# Tuning an antibody against a Planococcus NTF2 family protein

The target is a nuclear transport factor 2 family protein from Planococcus: MANVNSEKFFKEMNVAFVIGDLDFIEKHIADDVVWKMEGEETIEGKQQFLDYVGSMDSDHDVKVTIDHVRSDGLHATVTGKMTIDDKKGLVKSYSYQDIYEMDREEAGKIVSLTSTTQEES

The starting binder is an antibody Fv: VH: QVQLVQSGAEVKKPGSSVKVSCKASGGTSSNYLASWVRQAPGQGLEYLGYIIAEFGSTNYNEKFKGRVTITADKSTSTAYMELSSLRSEDTAVYYCARHDLSEYSMGNFPEVWGQGTMVTVSS VL: DVVMTQSPLSLPVTLGQPASISCRSSQSRLEIIMKRYLNWFQQRPGQSPRRLIYKGSNRDSGVPDRFSGSGSGTDFTLKISRVEAEDVGVYYCMQYLRYPETFGQGTKLEIK

The site combines a hydrophobic patch (V15, V18, I19, L22), nearby acidic residues (E12, D21, D23, E26), and a stretch running from Q47 through helix and loop into a strand at V64.

H: and L: mark the binder's heavy and light chains, and unprefixed residues belong to the target. Numbering is sequential along each chain. Each round mutates the incumbent, the best design so far. All structures and outcomes here are computed predictions, not measurements.

## Round 1: H:I52E + H:Y104K + L:Y99D

H:I52 grazes V15, H:Y104 rests on V18, and L:Y99 hydrogen bonds to D21 and, through its backbone, D23. The variant is far inferior by the score and is dropped. It has no reliable pose, but charges beside hydrophobic residues and an aspartate beside acids are plausible liabilities.

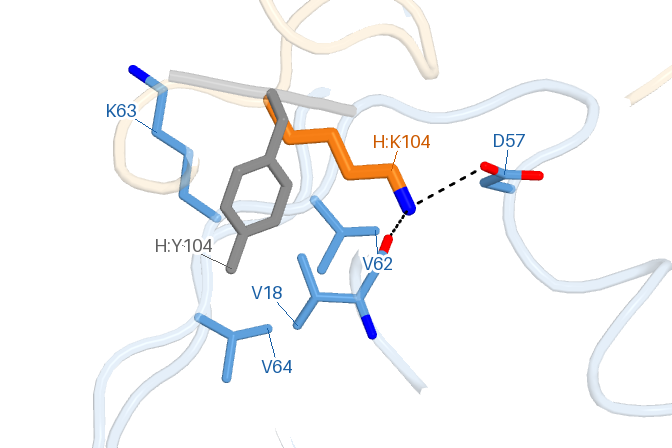
H:Y104K near V18, V62 and K63, with the old side chain gray, the new one orange and target residues blue. In every panel, a dashed line is a polar contact in that particular model; a bond that most other predictions lack is treated as absent in the text.

## Round 2: L:Y99H

This time only the tyrosine lying against D21 and D23 changes. Histidine is superior by the score and enters the incumbent. It keeps the same packing and hydrogen bonds, so the contacts do not explain the gain, though a smaller polar ring may suit this acidic spot.

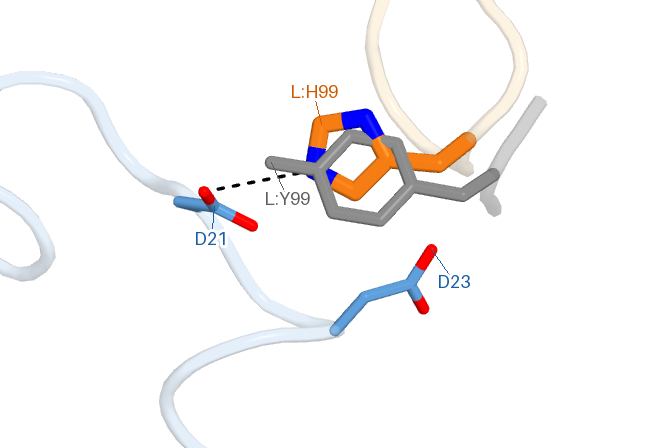
L:Y99H beside D21 and D23.

## Round 3: H:L33M

H:L33, in CDR-H1, only brushes I19. The score is essentially unchanged, so leucine stays. Methionine brushes I19 too, suggesting that either hydrophobic side chain serves at this marginal contact.

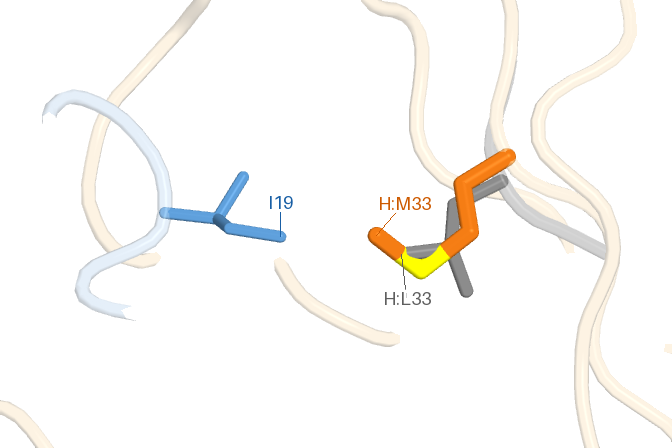
H:L33M beside I19.

## Round 4: H:F109L + L:I32H + L:I33L

In the incumbent, H:F109 and L:I32 make no lasting target contact, while L:I33 lies against G54 and S55. By the score this trio is superior, and it carries forward.

L:H32 now hydrogen bonds to D51, L:L33 covers G54, and H:L109 grazes I19. Giving the D51 carboxylate a polar partner probably helps, but neighboring contacts also shift and no mutation is isolated.

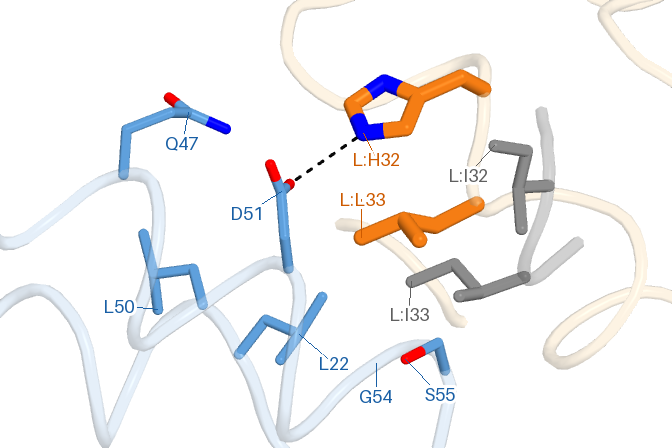
L:I33L and L:I32H near L22, D51, G54 and S55.

## Round 5: H:S105L + L:L30N + L:R36N

H:S105 skims V18, V62 and K63, L:L30 leans on L22, and L:R36 hydrogen bonds to the V53 backbone. The result is superior by the score and becomes the incumbent.

H:L105 packs against V18 and pairs backbone to backbone with V62. L:N30 hydrogen bonds to Q47, and L:N36 to the backbone of G54 and M56. Nearby, L:L33 now reaches D51. Better hydrophobic cover and short amides suited to exposed polar groups may both contribute.

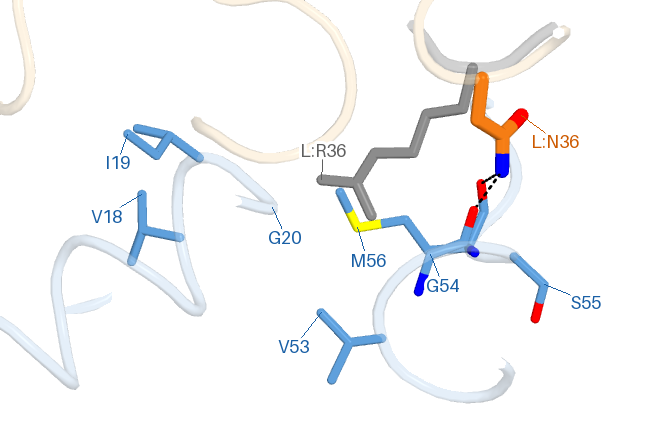
L:R36N near V53, G54 and M56.

## Round 6: H:S57I + L:Y37Q + L:N58E

H:S57 hydrogen bonds to E12, L:N58 to S58, and L:Y37 to the G20 backbone, with its ring against G20, L22 and G54. The combination proves inferior by the score and is discarded.

Those hydrogen bonds all vanish. H:I57 and L:E58 merely press against their partners, and L:Q37 hardly reaches G20 and L22. Lost polar bonds and lost ring packing are both likely costs.

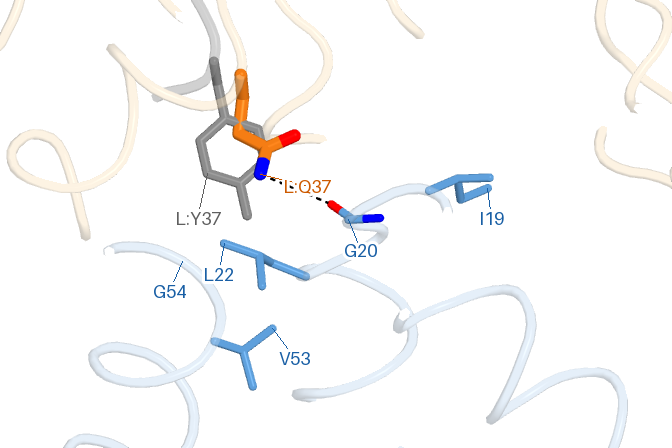
L:Y37Q near G20, L22 and G54.

## Round 7: H:H99V

H:H99, in CDR-H3, has no stable contact with the target. The variant comes out about level, and the incumbent stands. Valine makes no lasting contact either, which may be why the swap matters little.

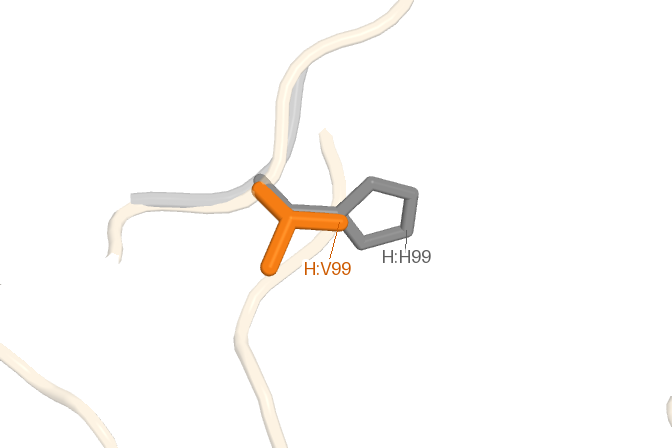
H:H99V, with no target residue close enough to draw.

## Round 8: L:N30D

L:N30 offers its amide to Q47 in a hydrogen bond. The score scarcely separates the two designs, so asparagine remains. Aspartate keeps the bond but brings a negative charge close to D51, apparently at little net cost.

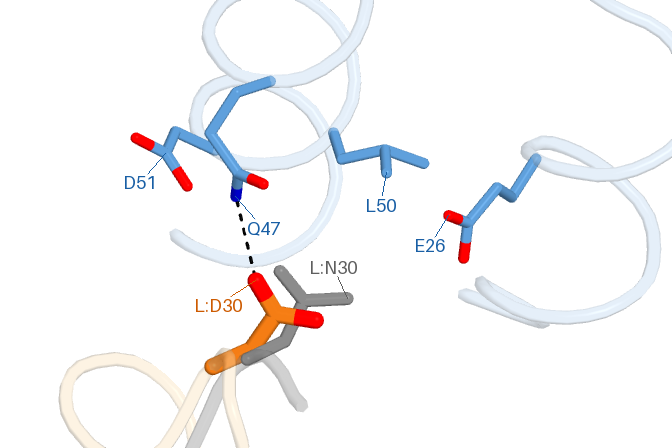
L:N30D near E26, Q47 and D51.

## Round 9: H:F55E + H:Y104R + H:L105V

H:F55 spans K11, E12 and V15, H:Y104 now sits against D61, and H:L105 engages V18 and the V62 backbone. The outcome is roughly a tie, and nothing is adopted.

H:E55 retains only K11, and H:V105 shifts to D61 and K63. H:R104 hydrogen bonds to N14 and takes over the packing against V18, perhaps offsetting the losses.

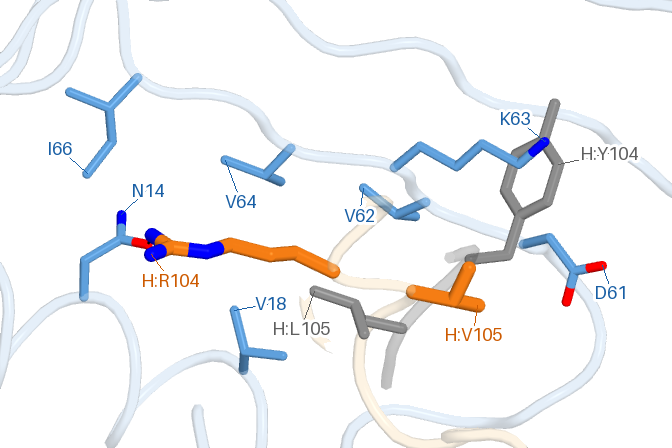
H:Y104R and H:L105V near N14, V18, D61 and K63, with the old binder laid onto the new pose.

## Round 10: H:G107R + L:N36D + L:L97Y

H:G107 lightly contacts S58, H60 and D61, L:N36 bonds to the G54 and M56 backbone, and L:L97 skims L22 and D23. Far inferior by the score, this variant is set aside.

H:R107 bonds to the backbone of V18 and V53, L:D36 turns to S58, and L:Y97 meets L22. However, the bonds from H:L105 to V62, L:R29 to E26 and L:H32 to D51 disappear. Arginine's bulk may displace the loops, and aspartate cannot donate to backbone carbonyls as asparagine can.

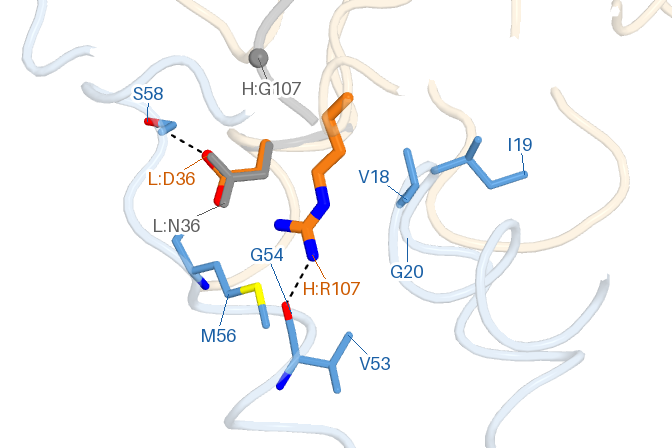
H:G107R and L:N36D near V18, V53, G54, M56 and S58, with the old binder laid onto the new pose.

## Round 11: H:S57W + L:K55L + L:L97E

H:S57 bonds to E12 and L:K55 to the M56 backbone, while L:L97 sits at the fringe of L22 and D23. The incumbent holds, as the challenger is far inferior by the score.

H:W57 lies against E12 and V15, and L:L55 against M56 and S58, each trading a hydrogen bond for packing. L:E97 stays peripheral but adds an acid near D23. The bonds from H:L105 to V62 and L:H32 to D51 break again, suggesting a wider disturbance.

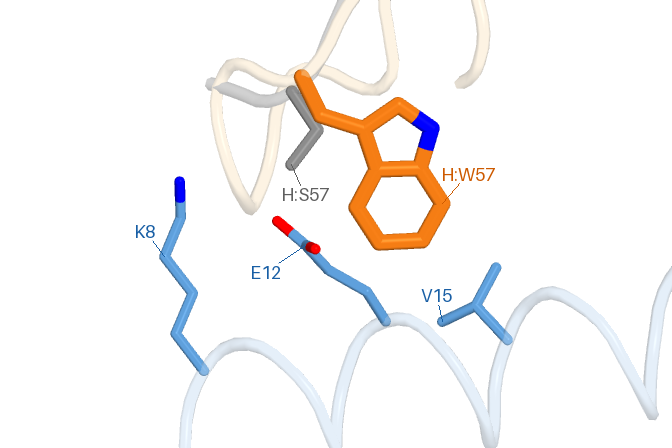
H:S57W near K8, E12 and V15.

## Round 12: L:L33T + L:N36R + L:Y37F

Within CDR-L1, L:L33 covers D51, G54 and S55, while L:N36 and L:Y37 bond to target backbone. By the score the variant is far inferior, and it is not kept.

L:T33 holds only G54, L:R36 redirects to the backbone of F17, V18 and V53, and L:F37 keeps its packing but lacks the hydroxyl that bonded to G20. Any of these could unsettle the loop.

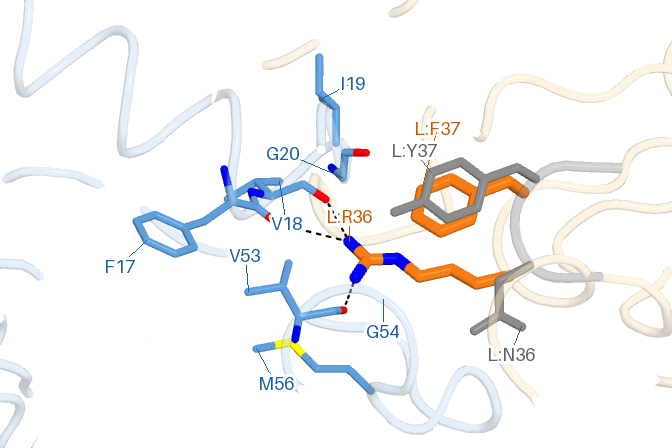
L:Y37F and L:N36R near F17, V18, G20 and V53.

## Round 13: H:S102Y + L:Y37H + L:H99Y

H:S102 grazes K63, L:Y37 nestles among G20, L22 and G54, and L:H99 engages D21 and D23. This set is inferior by the score, leaving the incumbent in place.

H:Y102 only brushes T65. L:H37 keeps the bond to G20 but no longer packs against it, and L:Y99 lacks the D21 hydrogen bond here. The result fits round 2's preference for histidine at L:99, though the other mutations may share the cost.

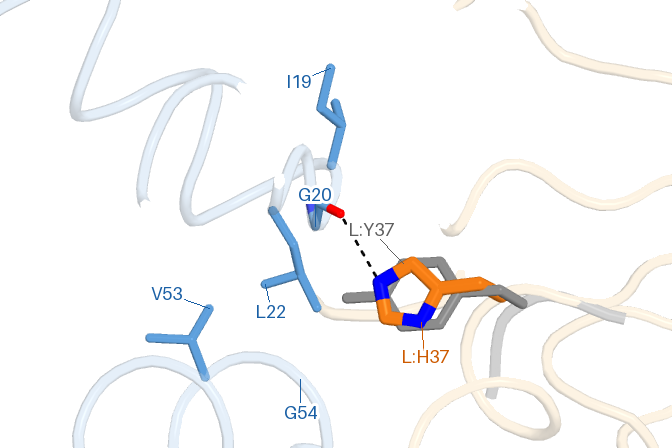
L:Y37H near G20, L22 and G54.

## Round 14: L:L33T

The leucine lying across D51, G54 and S55 now changes alone. Threonine is far inferior by the score, so leucine stays.

Of those contacts only G54 survives, and L:N30 loses its bond to Q47. A short, polar, beta-branched side chain probably cannot cover this helix surface. This mutation could by itself account for a large drop like that in round 12.

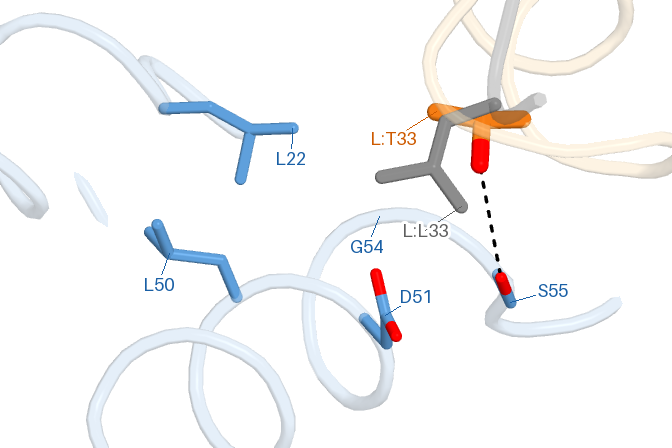
L:L33T beside D51, G54 and S55.

## Round 15: H:I52V + H:Y104L + L:R98L

H:I52 rests on V15, H:Y104 on D61, and L:R98 forms a salt bridge with D23. The mutant is inferior by the score and goes no further.

H:V52 and H:L104 make only glancing contacts, while L:L98 still touches D23 but cannot pair with its charge. Thinner packing and the missing salt bridge are plausible causes.

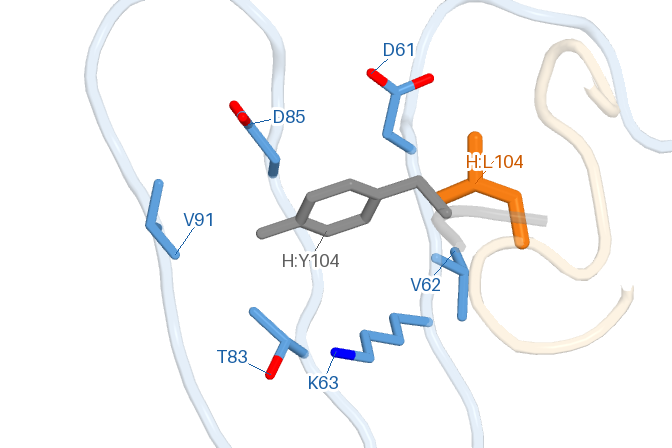
H:Y104L near D61, V62 and K63.

## Round 16: H:L101T + H:E103L + L:L33I

H:L101 skims V15 and I19, H:E103 grazes K63, and L:L33 spans D51, G54 and S55. The score rates the variant inferior, and the incumbent remains.

H:T101 settles against I19 and H:L103 against K63, but L:I33 misses D51 and L:N36 loses its bond to M56. Like threonine, isoleucine branches close to the backbone and may fit less well than leucine, although its effect is not isolated.

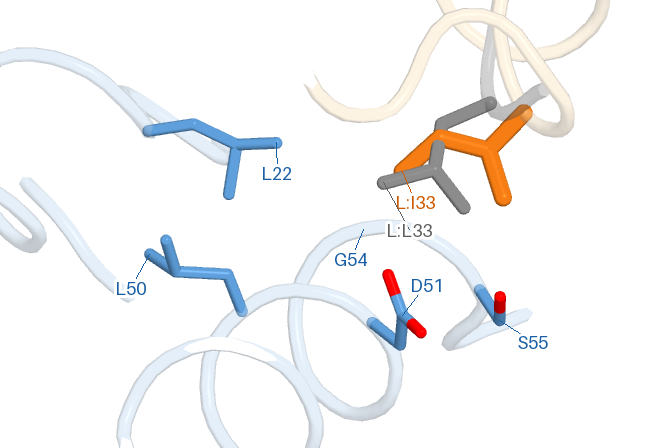
L:L33I beside D51, G54 and S55.

## The resulting design

The best design overall is the one from round 5: VH: QVQLVQSGAEVKKPGSSVKVSCKASGGTSSNYLASWVRQAPGQGLEYLGYIIAEFGSTNYNEKFKGRVTITADKSTSTAYMELSSLRSEDTAVYYCARHDLSEYLMGNLPEVWGQGTMVTVSS VL: DVVMTQSPLSLPVTLGQPASISCRSSQSRNEHLMKNYLNWFQQRPGQSPRRLIYKGSNRDSGVPDRFSGSGSGTDFTLKISRVEAEDVGVYYCMQYLRHPETFGQGTKLEIK

It carries H:S105L + H:F109L + L:L30N + L:I32H + L:I33L + L:R36N + L:Y99H. It is far superior to the start by the score, and its interface is predicted with confidence.

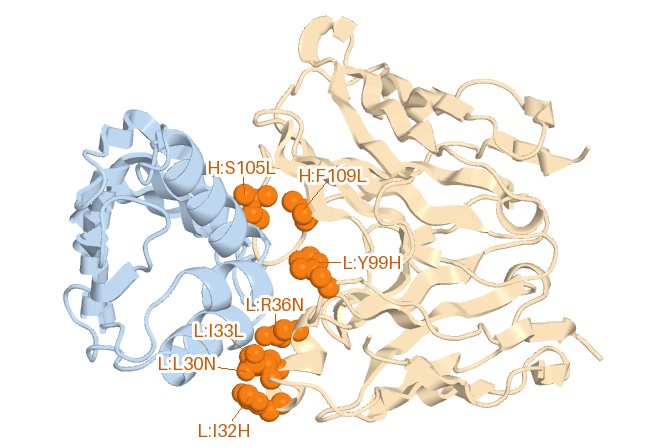
The final complex, with the target pale blue, the binder pale orange and side chains that differ from the start as orange spheres.

## What this target wants from a binder

Single mutations give the clearest evidence. The predictions favor leucine over threonine at L:33, against D51, G54 and S55, and histidine over tyrosine at L:99, beside D21 and D23.

More tentatively, grouped mutations favor hydrogen bonding side chains: histidine at L:32 for D51, asparagine at L:36, tyrosine at L:37 and lysine at L:55 for exposed backbone, and serine at H:57 for E12. They also favor arginine at L:98 opposite D23, and hydrophobic cover for V15 and V18, supplied here by H:I52, H:F55, H:L105 and H:M106. There is some latitude at H:33, H:99 and L:30, and at H:55, H:104 and H:105 when changed together.

The predictions argue against shortening L:33 and, less certainly, against adding acids near D21 and D23, crowding H:107, or trading hydrogen bonds and salt bridges for hydrophobic bulk.